The starting design is a nanobody of 117 residues, set against a RelE/ParE family toxin from a type II toxin-antitoxin system of Chromatiaceae.

Target sequence: MRDLKKIRDRAVLAAVKLVLEQLETADTLEAIPELRKLAGASGFYRIKVGDYRIGLSISDGVLECVRCLHRRDIYKRFP

Starting nanobody: EVQLVESGGGLVQTGGSLRLSCTASGSIFSFNIMGWYRQVPGTQYELVAGIWSSGGAIYEDSVKGRFTISRDNAKNTLYLQMNSLKPEDTGMYYCAGIFRGSSSDSWGQGTQVTVSS

Computed backbone of the complex, before any changes:
Amino acid sequence: MRDLKKIRDRAVLAAVKLVLEQLETADTLEAIPELRKLAGASGFYRIKVGDYRIGLSISDGVLECVRCLHRRDIYKRFP
Amino acid sequence: EVQLVESGGGLVQTGGSLRLSCTASGSIFSFNIMGWYRQVPGTQYELVAGIWSSGGAIYEDSVKGRFTISRDNAKNTLYLQMNSLKPEDTGMYYCAGIFRGSSSDSWGQGTQVTVSS
């Protein structure tokens, strides 16, 4: 994912990578830690990692990681 | 500035156990995530286990069921209980906290874990 190249904090980058790995292997939404619905956008979710947000969508039972953006950018670019 | 000090590493045989501790000193603010990291050859760090301030935990697949991360908020201490250790668990383990506005300079010095066959 191109968004990861913009993350310069090593601790944040490593945490985001592990969360993304868990998303790929999760059997249920309940297995995903810290998943929250995005207000005003049905079918969209986010996970907070420091100042970053992993933006996700669910469509037809398929969970997709769409973006990983700094909190100052998420309202402009996601969904 | 928060200072983090790791301890509890050592030499242990395959199948053994260790408990790592990470104590925060100085002024403490709530972390968004605290975690145990290890350095992968080629200068990158991987998160082995992490815990959000809410108590949610996440683990690298290779350690699931063997490692347990926990916090003692009263002691400002993060723990990693490492059971059923394998030689591939060998490495330098670092404690780090992720704050809003955090920097990479919040790393501790690390504690060595060595697992012999």

Residues are numbered sequentially along each chain, without an antibody numbering scheme. Every structure and binding effect described here comes from computation, and none has been measured.

The nanobody's framework residues Y37, Y45, L47 and W107 lie against a target helix, covering R10, A11, A14, A15 and L18. CDR2 spans the target's V19, Q22, P33 and E34, while CDR1 and CDR3 meet the target's K48 to D51. Each step alters the best design so far, called the parent. Changes always refer to nanobody residues.

Step 1 combines S54->G and R100->K. In CDR2, S54 hydrogen-bonds to the target's E34, while R100 in CDR3 sits near the like charges of the target's K48, R53 and R71. The pair is predicted to weaken binding greatly, and no reliable complex emerges. Glycine removes a hydrogen-bonding hydroxyl, and lysine probably leaves the repulsion unrelieved.

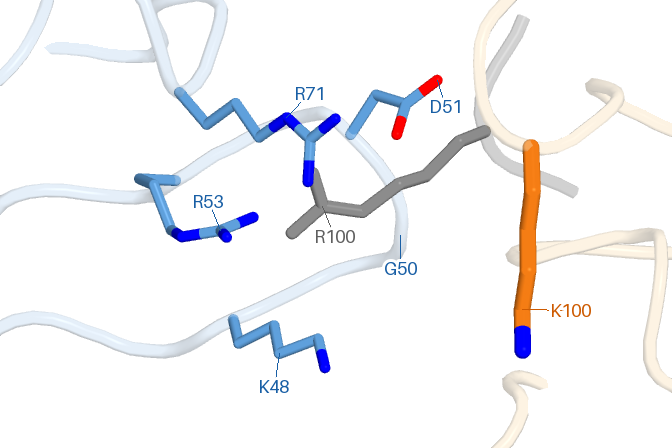
R100->K beside the target's K48, D51, R53 and R71, with the old side chain gray, the new one orange and target residues blue. In every panel, a dashed line is a polar contact in that particular model; the text follows the consensus of the predictions, so the two can differ.

Step 2 makes F99->N and G101->R in CDR3. F99 only grazes the target's G50, and the backbone of G101 hydrogen-bonds to the target's D51. The computed verdict is strongly destabilizing for binding. The nanobody cannot be placed with confidence. Arginine might pair with D51, but it also brings bulk and positive charge to an already basic neighborhood, and the loss of the ring at 99 may matter too.

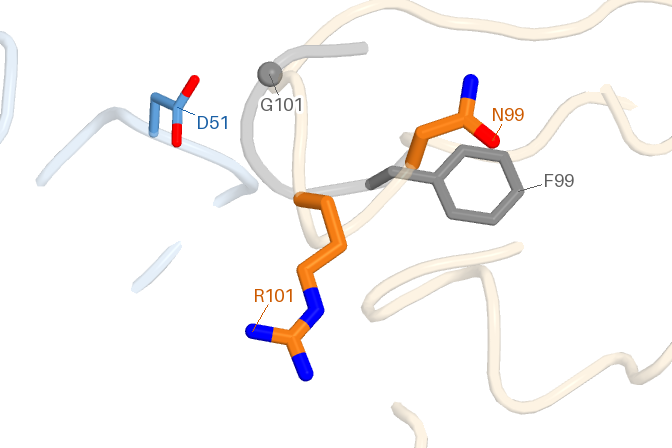
G101->R and F99->N with the target's D51.

Step 3 pairs S54->I with Y59->S in CDR2. S54 bonds to the target's E34, and Y59 bonds through its backbone to the target's Q22. One would expect this variant to bind much more weakly than the parent, and its orientation is unresolved. Isoleucine, like glycine, offers E34 no side-chain donor, although neither has been tested alone.

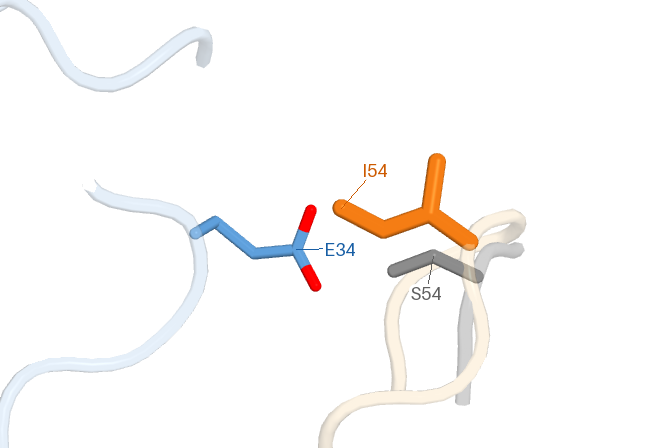
S54->I beside the target's E34.

Step 4 introduces G56->Y and Y59->F. G56 in CDR2 lightly brushes the target's E34, and Y59 has its backbone bond to the target's Q22. In the prediction, the changes weaken binding sharply and leave no dependable pose. Phenylalanine is a conservative replacement, so the likelier difficulty is fitting a large ring where glycine lay close to the target.

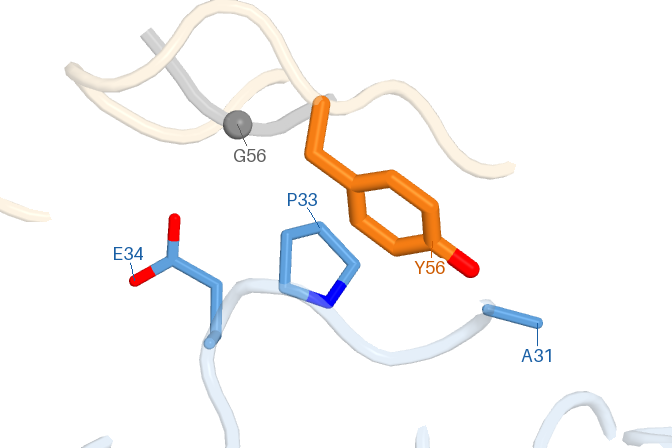
G56->Y with the target's A31, P33 and E34.

Step 5 tries I58->F and I98->M. I58 in CDR2 rests against the target's L18, V19, Q22 and P33, and I98 in CDR3 against the target's A11 and V12. These changes probably impair binding severely, as the calculation finds no convincing arrangement. Both new residues are hydrophobic, which suggests that shape also matters at one or both sites.

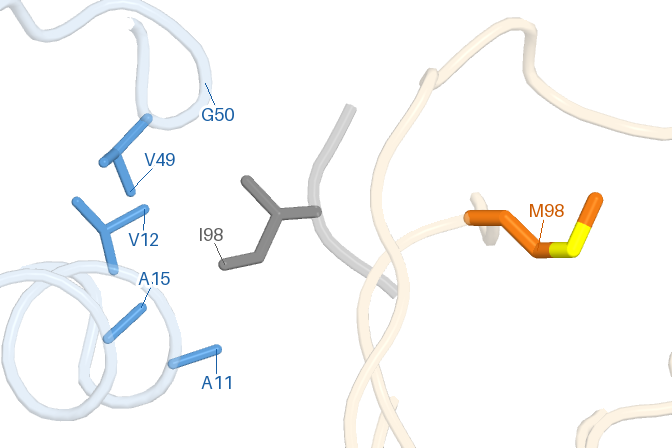
I98->M among the target's A11, V12, A15, V49 and G50.

Step 6 makes F99->Y and G101->S. F99 skims the target's G50, and G101 has its backbone bond to the target's D51. Should the nanobody carry both, its predicted affinity will rise. The variant becomes the parent.

Y99 still just reaches G50, and S101 only brushes the target's D51 and R71. The gains lie nearby: the backbones of the nanobody's S102 and S103 now bond to D51, and its D105 packs against the target's A11. The nanobody's R100 also moves clear of the target's R53 and R71. The benefit seems to come from a resettled loop with less repulsion, and neither change can be credited separately.

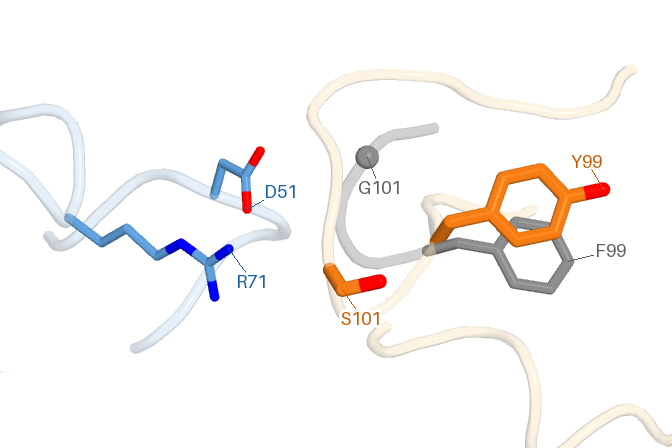
G101->S and F99->Y with the target's D51 and R71.

Step 7 combines N32->K and S103->D. N32 in CDR1 lies against the target's G50 and bonds to its backbone, while the backbone of S103 bonds to the target's D51. The combination is computed to weaken binding drastically, with no trustworthy complex. Aspartate would set one negative charge beside another, and lysine may be too long to reproduce the asparagine's bond.

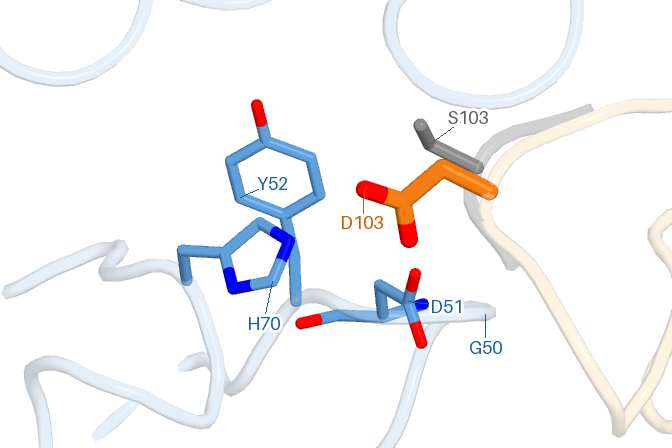
S103->D near the target's G50, D51, Y52 and H70.

Step 8 introduces W52->K and S102->Y. W52 in CDR2 covers the target's V19, P33, E34 and I47 and bonds to the backbone of the target's K48. S102 has a backbone bond to the target's D51. The modelled effect is heavily destabilizing for binding, and the pose becomes uncertain. Lysine is unlikely to replace a broad ring that supplies both packing and a well-placed donor, and tyrosine may crowd CDR3.

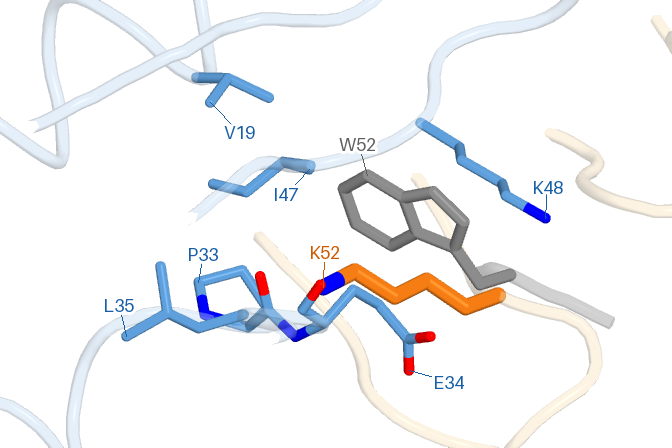
W52->K among the target's V19, P33, E34, L35, I47 and K48.

Step 9 pairs W52->K with Y59->E, altering the ring over the target's V19, P33, E34 and I47 and the residue whose backbone bonds to the target's Q22. One would expect far weaker binding than the parent's, and no clear placement is found. Two losses with different partners cast suspicion on W52->K without isolating it.

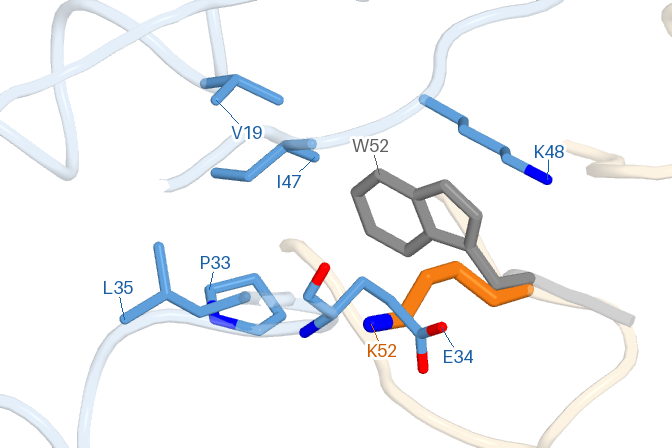
W52->K with the target's V19, P33, E34, I47 and K48.

Step 10 makes I33->L and G56->A. I33 in CDR1 packs against the target's V49, and in this parent the backbone of G56 bonds to the target's E34. The pair has essentially no effect on predicted binding, so the parent stays.

L33 touches the target's A15 and V49 only lightly, but the nanobody's N32 gains packing against V49. A56 packs against E34 in place of the backbone bond. These small exchanges appear to cancel, and position 56 seems to have room for a methyl group.

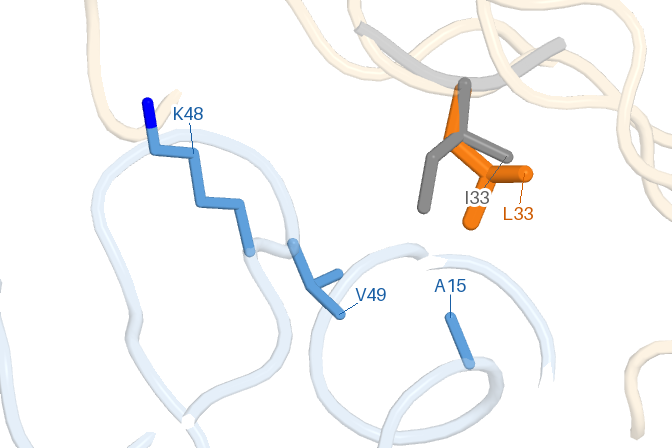
I33->L beside the target's A15, K48 and V49.

Step 11 tries I58->R and I98->T. I58 fills the patch formed by the target's L18, V19, Q22 and P33, and I98 covers the target's A11 and V12. The changes probably do great harm to binding, since no credible complex is obtained. Both put polar groups against largely nonpolar surfaces, where shedding water would bring little in return.

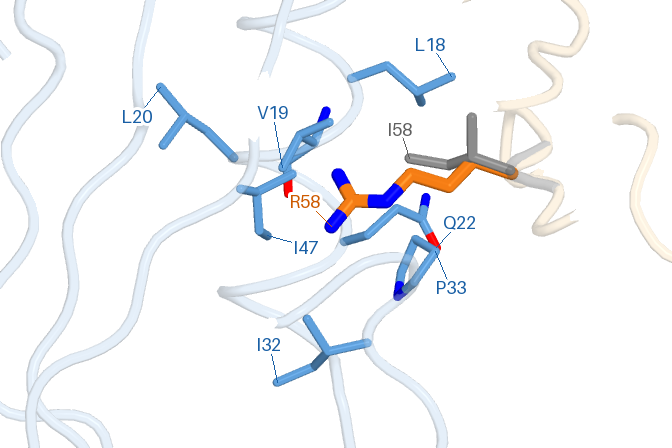
I58->R with the target's L18, V19, Q22, P33 and their neighbors.

Step 12 combines A57->T and S101->N. A57 in CDR2 just touches the target's P33, and S101 brushes the target's D51 and R71. With these changes, the nanobody's affinity is predicted to rise, and both pass into the new parent.

T57 remains marginal. N101, however, makes a backbone-to-backbone hydrogen bond with the target's G50, bonds to the target's R53 and packs against R71. The nanobody's S102 now pairs with the backbone of D51, its S103 packs against the target's D9, and its D105 escapes the like charge of D9. Asparagine is the probable source of the gain, since a neutral amide can accept a bond from arginine without repelling it, though the threonine may contribute.

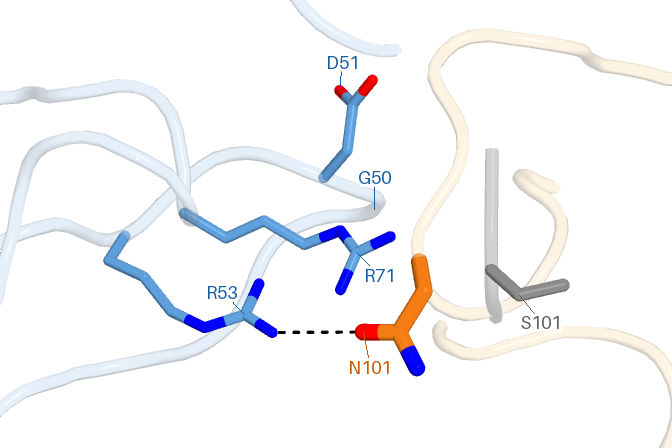
S101->N with the target's G50, D51, R53 and R71.

Step 13 introduces Y59->M and S102->I. Both old residues bond through their backbones, Y59 to the target's Q22 and S102 to the target's D51. The pair weakens modelled binding greatly, leaving the complex ill defined. Such bonds could in principle survive substitution, so the contacts do not explain the loss. A bulkier residue at 102 may distort the loop.

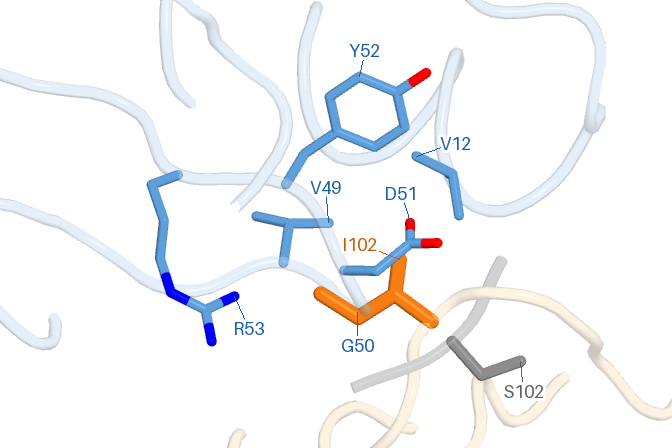
S102->I near the target's V12 and V49 to R53.

Step 14 makes T57->A and S103->D. T57 grazes the target's P33, while S103 packs against the target's D9 and bonds to the target's D51 through both backbone and side chain. The calculation judges this strongly destabilizing for binding and yields no settled pose. Alanine served at 57 in earlier parents, so the probable cause is the new aspartate, caught between two acidic target residues.

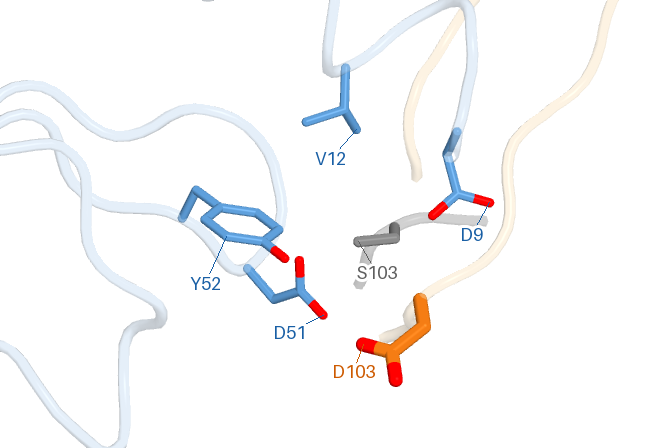
S103->D with the target's D9, V12, D51 and Y52.

Step 15 pairs N32->R with I98->G. N32 bonds to the backbone of the target's G50, and I98 rests on the target's A11 and V12. One would expect the variant to bind much less tightly than the parent, and it has no reliable placement. Glycine strips away the packing at 98, and arginine may overshoot the short bond at 32.

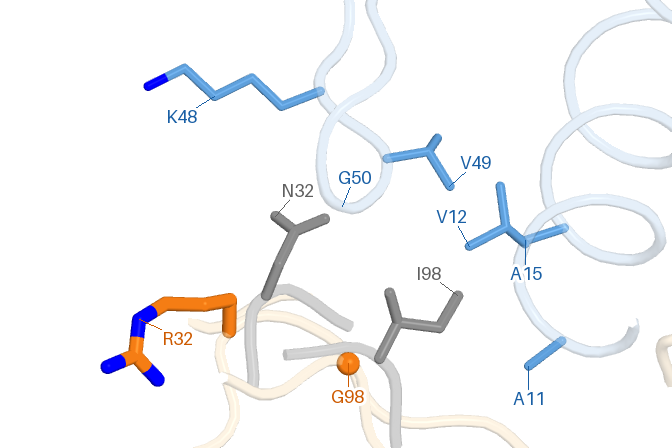
N32->R and I98->G with the target's A11, V12, A15 and K48 to G50.

Step 16 tries N32->E and I98->L at the same contacts, with the target's G50 and with its A11 and V12. The changes sharply weaken predicted binding, and the pose is again in doubt. Glutamate cannot donate a side-chain bond as asparagine can, and leucine branches differently from isoleucine. Neither charge has helped at 32, although each came with a second change.

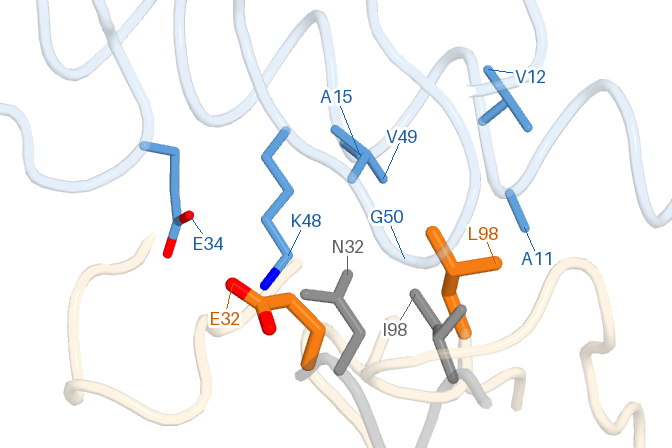
I98->L and N32->E with the target's A11, V12, A15 and K48 to G50.

Step 17 combines G56->A and N101->G. The backbone of G56 bonds to the target's E34, and N101 engages the target's G50, R53 and R71. The pair probably impairs binding severely, and the parent is retained.

A56 packs against E34, as it did in the neutral step 10, but G101 merely brushes the target's D51 and R71. The nanobody's W52 loses the target's I47, its S103 loses the target's D9, and its D105 again sits near the charge of D9. Since A56 was tolerated before, the loss of asparagine is the likelier cause.

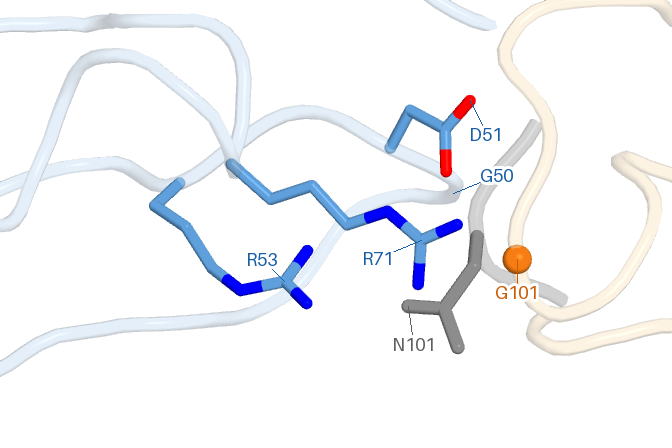
N101->G with the target's G50, D51, R53 and R71.

The best design is that of step 12, which differs from the start by A57->T, F99->Y and G101->N. It is predicted to bind far better than the starting nanobody, with moderate confidence in the modelled interface.

Final nanobody: EVQLVESGGGLVQTGGSLRLSCTASGSIFSFNIMGWYRQVPGTQYELVAGIWSSGGTIYEDSVKGRFTISRDNAKNTLYLQMNSLKPEDTGMYYCAGIYRNSSSDSWGQGTQVTVSS

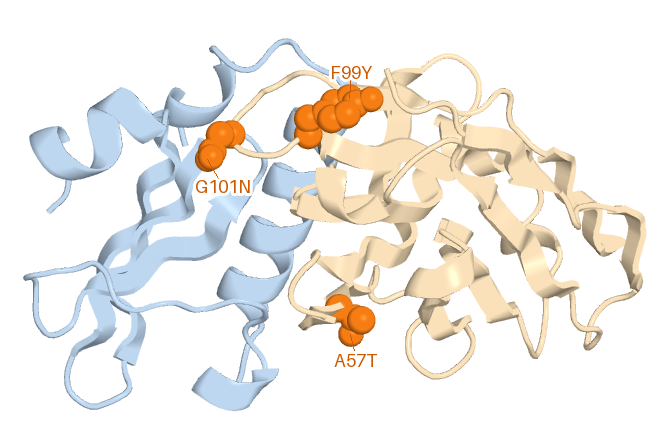
The whole final complex, with the target pale blue, the nanobody pale orange and the side chains that differ from the start as orange spheres.

Against this target, the predictions favor closely fitted nonpolar packing bordered by short, neutral hydrogen-bonding residues. The nanobody's Y37, Y45, L47 and W107, never varied here, cover the target helix. W52 supplies a broad ring over the target's V19, P33 and I47, and isoleucines at 58 and 98 fit the patches around the target's L18 and A11. At the rim, the nanobody's N32 and S54 bond to the target's G50 and E34, while its Y59, D61 and K64 hold the target's Q22. In CDR3, the favored arrangement is asparagine at 101, facing the target's R53 and R71, followed by serines at 102 and 103 along the target's D51.

The predictions argue against an acid at nanobody position 103, bulk at 56 or 102, charge at 32, 52 or 58, and replacing the isoleucine at 98, even with another hydrophobic residue. Because the changes came in pairs, each of these cautions remains an inference.